The binding site on NADH-quinone oxidoreductase subunit C from Chloroflexota poses a mixed chemical problem. Aromatic and aliphatic side chains, many on loops, lie among charged groups and exposed backbone, so a binder must cover a nonpolar surface while accommodating its polar neighbours.

Target sequence: MSTILYPENLLEILPDDLKNSINDTNSDSISISPSEVLKFAKFFRNDPRLQMETIISLTGVDYIEFFEIVYHLRSMKRNTSMIFCTQIFDRSDPNLPSVSSIWRGADLQEREVFDLMGIRFTNHPNMSRILLWEGFNGHPLRKDFEYIDLTDKNNAS

The starting design is a helical minibinder of 67 residues: SIEEILKRFKKEAKKAYKKGDKEAFRETLVVTARELREAALEDGSLSEEELKEAFKKAFEELEKELN

Computed backbone of the complex, before any changes:
């Protein structure tokens, strides 16, 4: 059973420049801007007090007003875990930097989020659908997803 | 198995569509996609492209039945 590092623990470790760029904290996680994700990810992995070498999960959530990406990290060496999040407000072209260069385990999970949510992870080595086929129209995990029967000629618009 | 997952997908998606239950249809699609990924990781007998093609074919069969 791993020890959970909560925001108060992380704030004691983070250097001032990173700490000052945090958007919000709640009881379980810190929230950062999408543009800062890679910088924080590198710190979380490499800082000797954290050593988050494993990503347990990378999930997308559609809150309608914004998308949220939730990163769940583990340090096997320190037997610790933590969560950080980011929010993306642009629904027309939601994107953020890939962390697949930091954690190999993020590769396929980012592709799944792209496939089902339509969020692009920039600089990912292969940002393509992983489960749905390329011609599938839409992203079914989005709250506004609707299947439209394309054979219905009355819907020609 | 992948075959069993796709059979359940067609049955459940058809039921959701005929009821006009958009949320159930969306959920069935998402659950199926995730189950296929898990099964492919355990089985290893199908490539990613073969899996996507199998899913596409099942979806096209569903569309034919709905029309």
């Amino acid at each position: 059973m791993s020890t959970i590092l909560y925001p108060e623990n992380l704030l004691e470790i983070l250097p001032d420049d990173l700490k000052n760029s945090i958007n919000d904290t709640n009881s379980d996680s810190i929230s950062i801007s999408p543009s800062e994700v890679l910088k924080f990810a590198k710190f979380f992995r490499n800082d000797p007090r954290l050593q988050m070498e494993t990503i347990i999960s990378l999930t997308g959530v559609d809150y309608i007003e914004f998308f949220e990406i939730v990163y769940h990290l583990r340090s096997m060496k320190r037997n610790t875990s933590m969560i950080f999040c980011t929010q993306i407000f642009d629904r027309s072209d939601p994107n953020l930097p890939s962390v697949s260069s930091i954690w190999r385990g993020a590769d396929l999970q980012e592709r799944e989020v792209f496939d089902l949510m339509g969020i692009r992870f920039t600089n990912h080595p292969n940002m393509s659908r992983i489960l749905l086929w390329e011609g599938f129209n839409g992203h079914p995990l989005r709250k506004d997803f609707e299947y439209i029967d394309l054979t219905d000629k009355n819907n020609a618009s | 198995s992948i075959e069993e997952i796709l059979k359940r997908f067609k049955k459940e998606a058809k039921k959701a569509y005929k009821k006009g239950d958009k949320e159930a249809f969306r959920e069935t699609l998402v659950v199926t996609a995730r189950e296929l990924r898990e099964a492919a990781l355990e089985d290893g007998s199908l490539s990613e492209e073969e899996l996507k093609e199998a899913f596409k074919k099942a979806f096209e069969e569903l569309e034919k039945e709905l029309n």

Its second and third helices supply most of the contacts. Each variant is compared with the template, the best design up to that point. Nothing is measured in a laboratory: structures and outcomes alike come from computational prediction.

## Variant 1: L29->R

Binder L29, on helix 2, packs against target F136, P140 and F145. Its replacement with arginine is predicted to be severely damaging. No reliable binding arrangement emerges, plausibly because a charged group is costly to bury among these nonpolar rings.

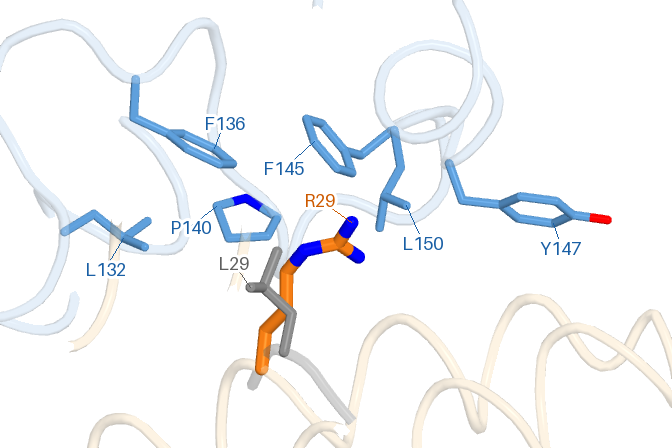
L29->R near target F136, P140 and F145, with the old side chain in gray, the new one in orange and target residues in blue. Here and below, any dashes link polar atoms that lie close in one sampled model; the description keeps to bonds found in a majority of the models.

## Variant 2: F59->Y

On helix 3, binder F59 touches target W133, F136 and Y147. Tyrosine here is predicted to strengthen binding, and this variant becomes the template. Y59 keeps W133 and F136 but leaves target Y147, which binder K22 now touches; binder K52 loses target I130. The ring appears to preserve the aromatic packing, but the hydroxyl has no evident hydrogen-bond partner on the target, leaving the gain unexplained.

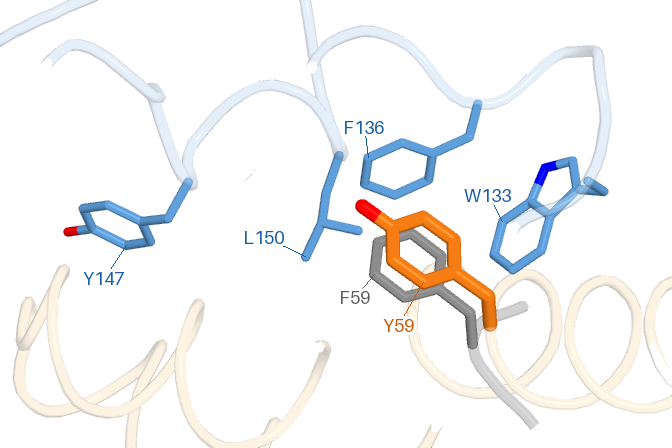
F59->Y with target W133, F136, Y147 and L150.

## Variant 3: L29->F

In the new template, binder L29 lies against target L132, F136, P140 and F145. With phenylalanine in its place, the modelled interaction gets much weaker. F29 misses F145, and binder R26 and V30 lose interactions with target P140, although binder K52 regains target I130. The rigid ring probably displaces its neighbours, suggesting that shape matters alongside hydrophobicity.

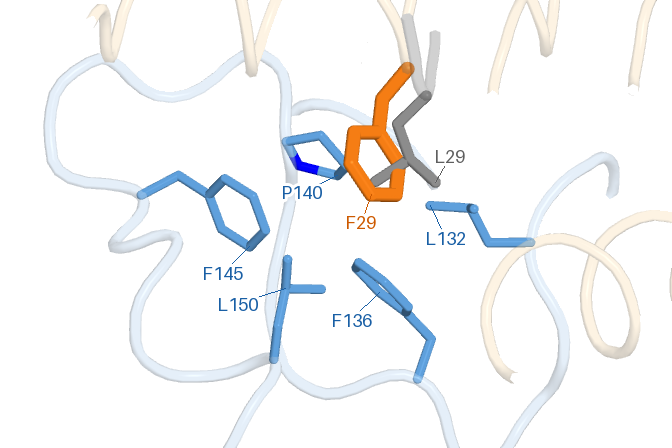
L29->F with target L132, F136, P140 and F145.

## Variant 4: E3->D

Binder E3, on helix 1, has no persistent contact with the target. Shortening it to aspartate is predicted to be tolerated, and the template stays. D3 is also off the interface, which likely explains the indifference. The salt bridge from binder K52 to target E134 disappears without apparent cost.

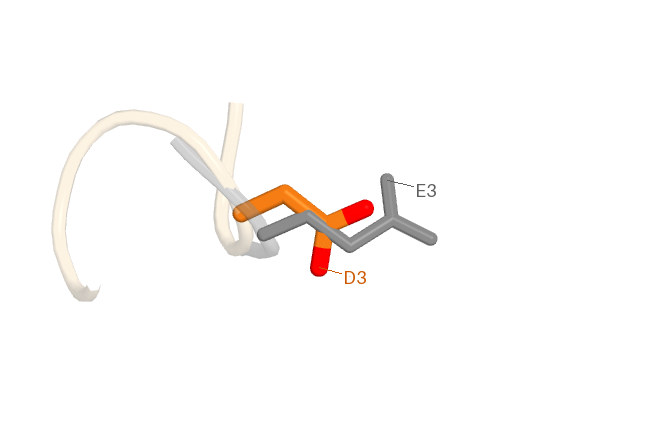
E3->D, with no target residue near enough to be drawn.

## Variant 5: F25->W and R26->K

On helix 2, binder F25 rests on target Y147. Binder R26 packs against target P140 and F145, hydrogen-bonds to the P140 backbone and sits near the like-charged K143. Together the replacements leave predicted binding essentially unchanged, and neither is retained. W25 adds target I148, while K26 keeps F145 and bonds to the R142 backbone instead. Both preserve the original chemical character, though opposing effects could also cancel.

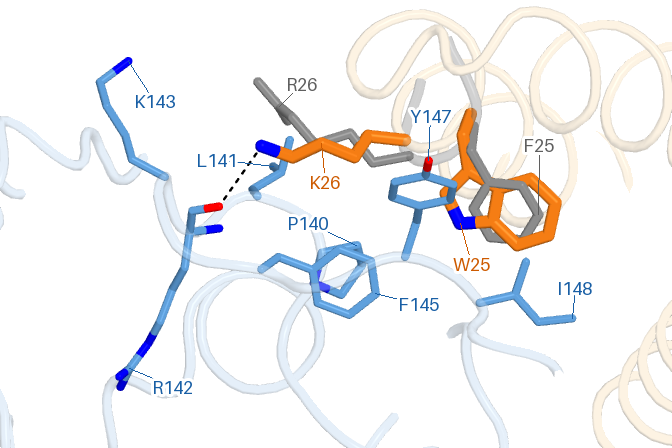
F25->W and R26->K with target P140, R142, K143, F145, Y147 and I148.

## Variant 6: Y59->L

Binder Y59 packs against target W133 and F136. Leucine at this position is predicted to weaken binding. L59 touches W133 and Y147 but not F136. Binder Y17 and K22 lose their packing on target Y147, while binder E63 gains a hydrogen bond to it. The smaller, branched side chain probably covers the aromatic pair less well than a flat ring.

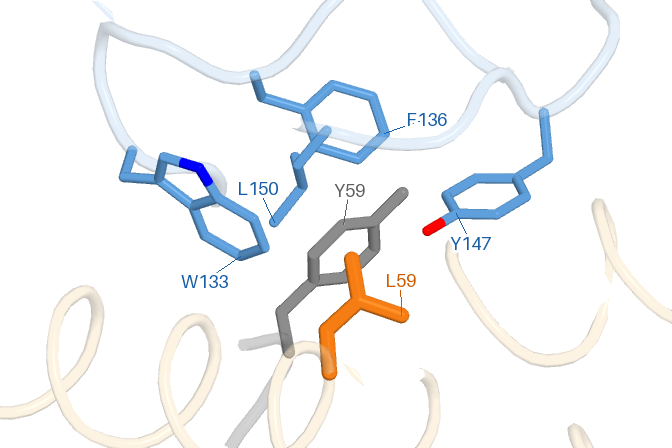
Y59->L with target W133, F136 and Y147.

## Variant 7: V30->F

Binder V30, on helix 2, nestles against target L116, P140 and L141. Enlarging it to phenylalanine makes the modelled interaction far weaker. F30 retains only L141, suggesting that the space is too shallow for a ring.

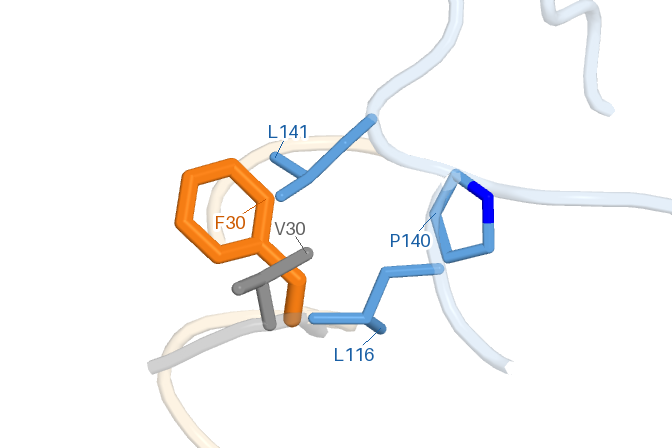
V30->F with target L116, P140 and L141.

## Variant 8: R34->N and Y59->H

Binder R34, on helix 2, forms a salt bridge with target E112, and binder Y59 covers target W133 and F136. This pair of replacements is predicted to be highly damaging. The complex has no dependable modelled geometry. Asparagine cannot form the salt bridge and histidine is a smaller, more polar ring, so either or both could be responsible.

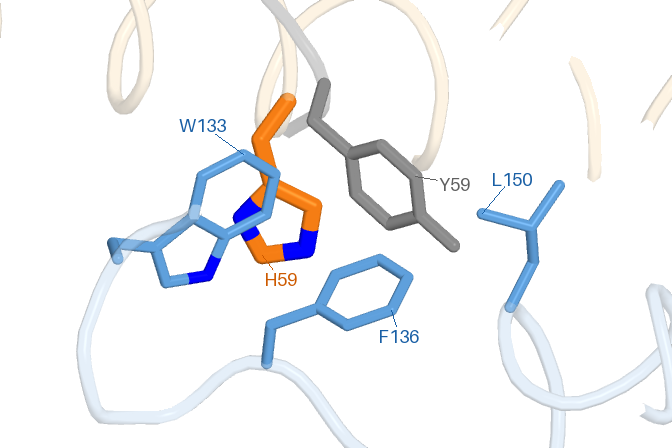
Y59->H near target W133, F136 and L150, with the variant superimposed on the earlier design's pose.

## Variant 9: F25->L

The ring of binder F25 contacts target Y147. When leucine takes its place, the modelled interaction gets weaker. L25 still touches Y147, so the contacts alone do not explain the decline. A broad aromatic face may suit this tyrosine better, consistent with the tolerance of tryptophan in variant 5.

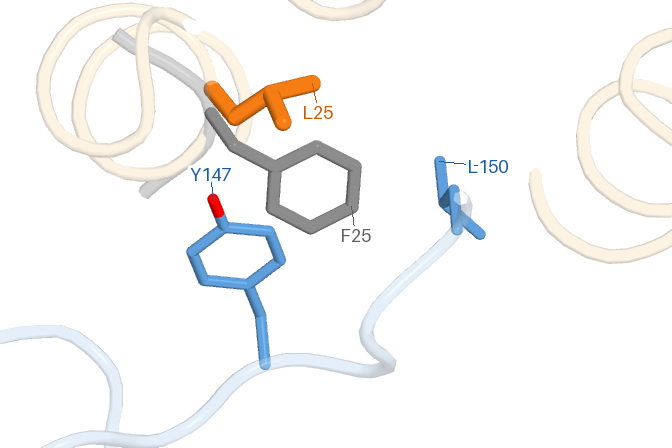
F25->L with target Y147 and L150.

## Variant 10: E48->Q

Binder E48, on helix 3, makes a salt bridge with target R111 and packs against I130. Its neutral counterpart, glutamine, is predicted to be tolerated but is not adopted. Q48 hydrogen-bonds to the I130 backbone, binder K52 trades target L131 for I130, and binder R26 loses its bond to the target P140 backbone. The charge seems dispensable when another polar interaction is available.

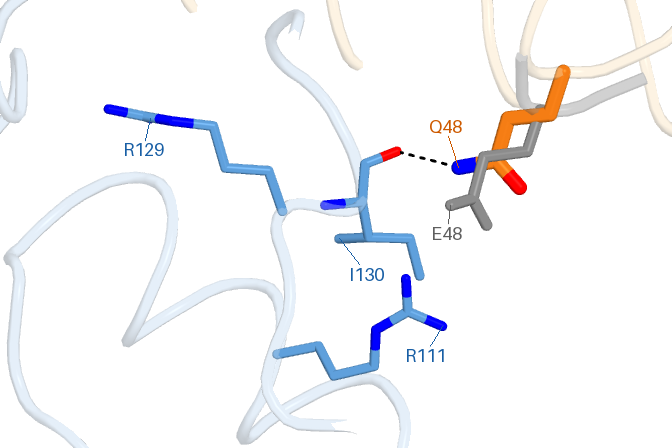
E48->Q with target R111, R129 and I130.

## Variant 11: F55->W and Y59->W

A turn apart on helix 3, binder F55 touches target L132 and W133, and binder Y59 touches target W133 and F136. Tryptophan at both positions is predicted to weaken binding greatly. Both keep their partners and W59 adds target L150, but binder K52 loses target L131. Crowding around W133 is a possible cause, though neither replacement can be singled out.

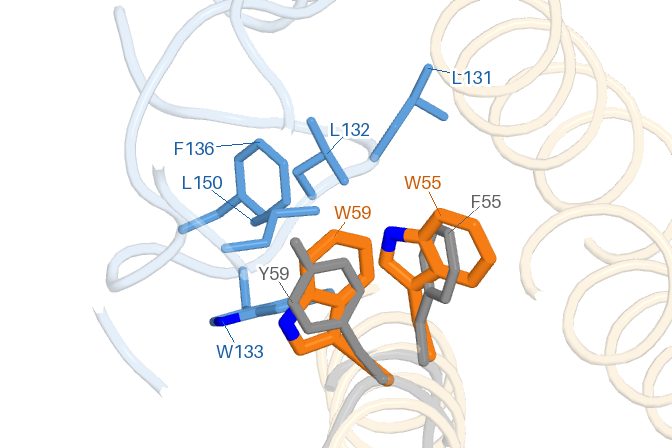
F55->W and Y59->W with target L131, L132, W133, F136 and L150.

## Variant 12: L62->Q

Binder L62, on helix 3, makes no lasting target contact. Changing it to glutamine is predicted to be very damaging. The binder adopts a different pose, with Q62 against the target's T59. Leucine may help hold the binder's helices together, a role that a polar amide would fill poorly.

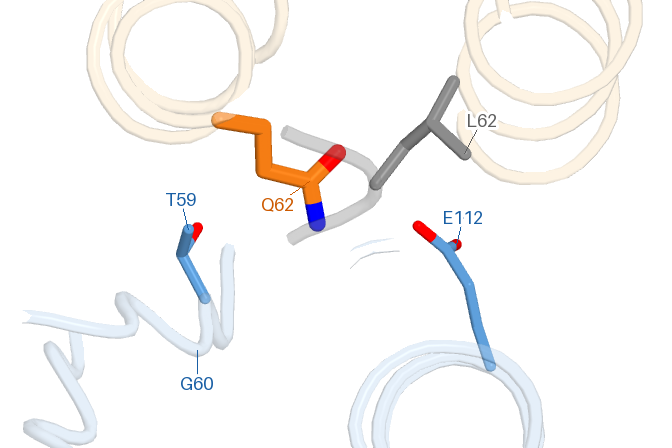
L62->Q near target T59, G60 and E112, with the old binder superimposed on the new pose.

## Variant 13: L29->F and K56->Y

Binder L29 contacts target L132, F136, P140 and F145, while binder K56, on helix 3, lies along target W133. With both made aromatic, the modelled interaction weakens sharply. F29 keeps only F136 and P140, and Y56 stays on W133. L29->F alone causes a large predicted loss in variant 3, so tyrosine provides no rescue, and its own effect remains unknown.

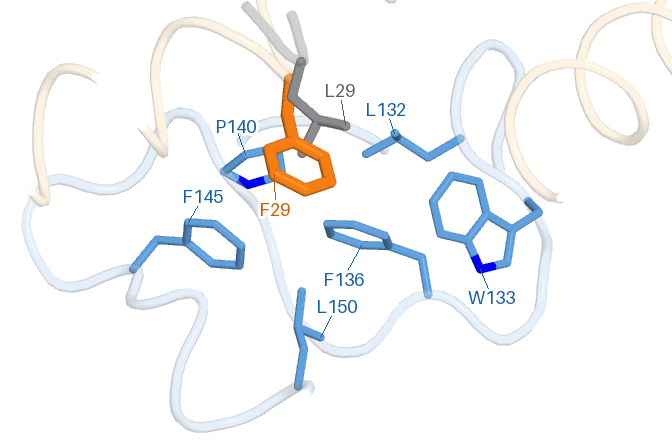
L29->F with target L132, W133, F136, P140 and F145.

## Variant 14: E48->G

This replacement removes the side chain through which binder E48 engages target R111 and I130. It is predicted to weaken binding. G48 makes no stable target contact. Since glutamine is tolerated, the cost probably reflects lost side-chain interactions or glycine's poor helix propensity more than lost charge.

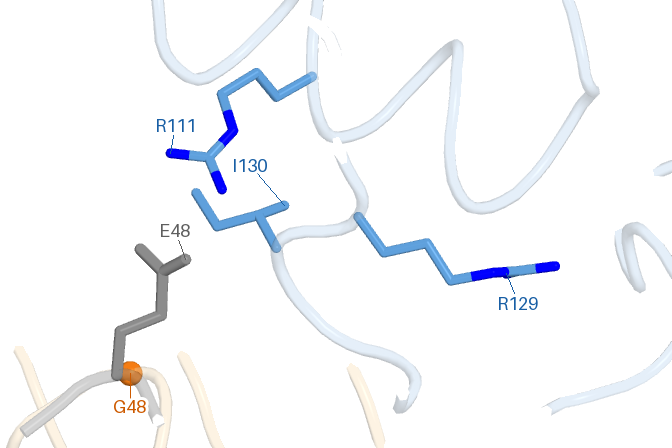
E48->G with target R111, R129 and I130.

## Variant 15: R37->L

In the template, binder R37 on helix 2 packs against target I130 and L131. Leucine is predicted to be damaging here. L37 keeps both partners, while binder E48 loses its packing on target I130. These contacts give no clear explanation, although arginine's length or its charge near the acidic target E112 may matter.

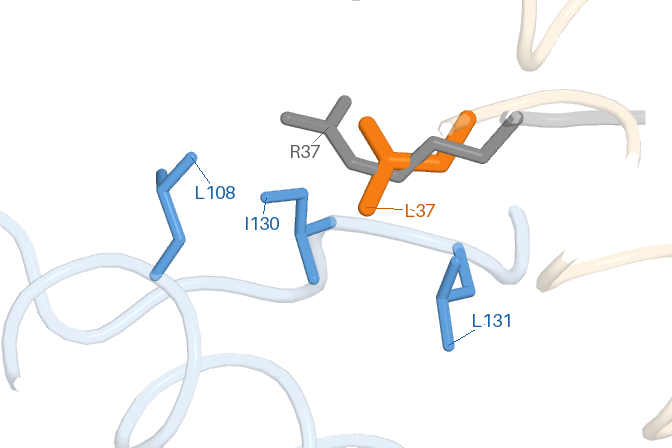
R37->L with target L108, I130 and L131.

## Variant 16: N67->K

Binder N67, at the C-terminus, has no consistent target partner. Lysine makes little difference to predicted binding and is not carried forward. K67 reaches target L150, and binder E48 again slips off target I130. A contact from a probably mobile chain end may contribute little.

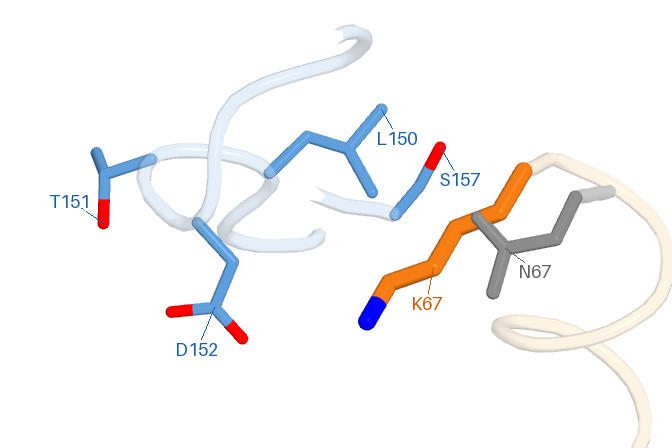
N67->K with target L150, T151, D152 and S157.

## Variant 17: L29->A

Alanine trims the side chain that binder L29 places against target L132, F136, P140 and F145. The modelled interaction becomes much weaker. A29 has no sustained target contact, and new interactions of binder R26 with target L141 and the R142 backbone do not compensate. With the arginine and phenylalanine results, this suggests a nonpolar pocket that must be filled closely.

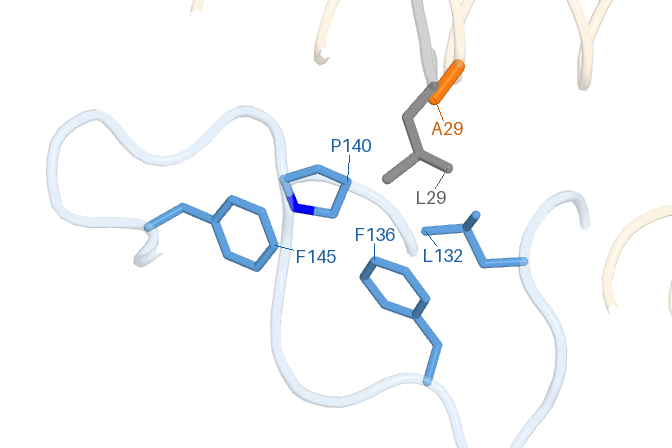
L29->A with target L132, F136, P140 and F145.

## Variant 18: Y59->L and E63->K

Binder Y59 sits on target W133 and F136, and binder E63, a turn further along, only grazes target L150. The combination is predicted to weaken binding severely. L59 touches W133 and L150, K63 packs against target L150 and T151 and bonds to the T151 backbone, and binder K56 reaches target S157. These additions do not offset the loss of the ring. Y59->L alone is less costly, so the charge reversal appears to add harm in this background.

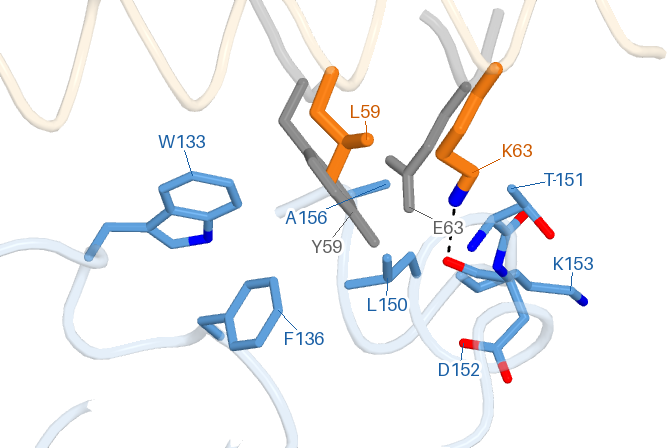
Y59->L and E63->K with target W133, F136, L150 and T151.

## Variant 19: R26->K and L36->A

Binder R26 packs against target P140 and F145 and bonds to the P140 backbone, close to the positive K143. Binder L36, also on helix 2, has no regular target contact. The paired replacements are predicted to be advantageous, and both enter the template. K26 keeps F145, bonds to the target R142 backbone and no longer crowds K143, while A36 stays off the interface. Reduced repulsion or altered packing within the binder could contribute. Neither replacement is tested alone, and R26->K gives no net gain alongside F25->W, so the credit cannot be assigned.

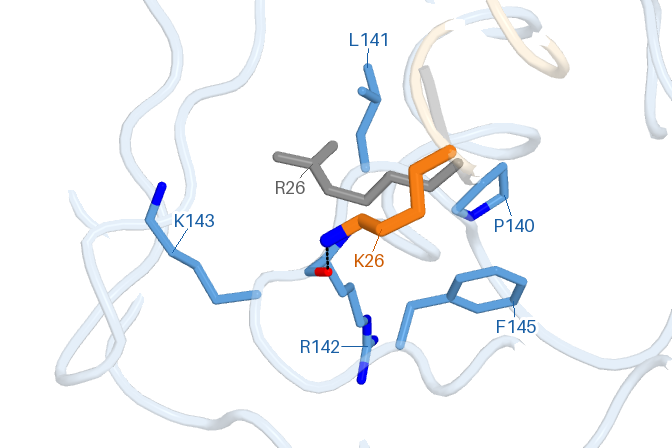
R26->K with target P140, L141, R142, K143 and F145.

## What the predictions favor

The best design overall is variant 19, carrying R26->K, L36->A and F59->Y. Its interface is modelled with confidence, and it is predicted to bind much more strongly than the starting design.

Final sequence: SIEEILKRFKKEAKKAYKKGDKEAFKETLVVTAREAREAALEDGSLSEEELKEAFKKAYEELEKELN

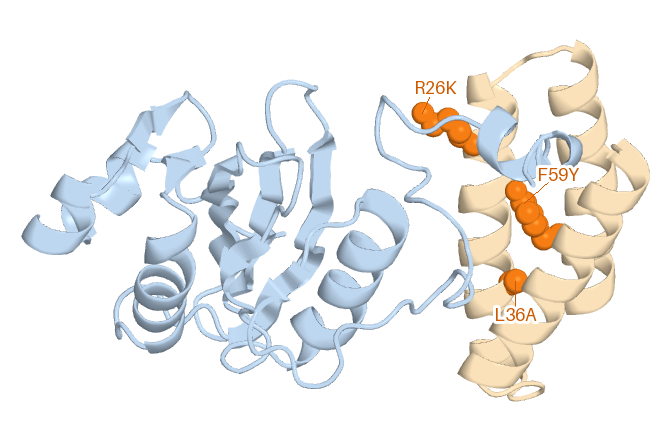
The final complex, with the target in pale blue, the binder in pale orange and side chains that differ from the start as orange spheres.

The predictions favor closely fitted nonpolar side chains at the centre of the binder's interface: leucine at 29 against target L132, F136 and P140, and compact valine at 30 against target L116, P140 and L141. Aromatic rings flank them, with position 25 on target Y147, phenylalanine at 55 on target L132 and W133, and tyrosine at 59, preferred over phenylalanine or leucine, on target W133 and F136.

Around this core, the favored design uses long polar side chains. Binder K26 bonds to the target R142 backbone, binder R37 lies on target I130 and L131, and either glutamate or glutamine serves at 48. Binder R34 pairs with target E112 and binder K52 spans target R129 to E134, though the contribution of neither is isolated.

The predictions argue against arginine or alanine at 29, phenylalanine at 29 or 30, paired tryptophans at 55 and 59, leucine at 25 or 37, glycine at 48, and glutamine in place of the apparently structural L62. Extra contacts toward target L150 and T151 bring no predicted gain in the variants that test them, so a close fit at the nonpolar centre appears to matter more than a wider footprint.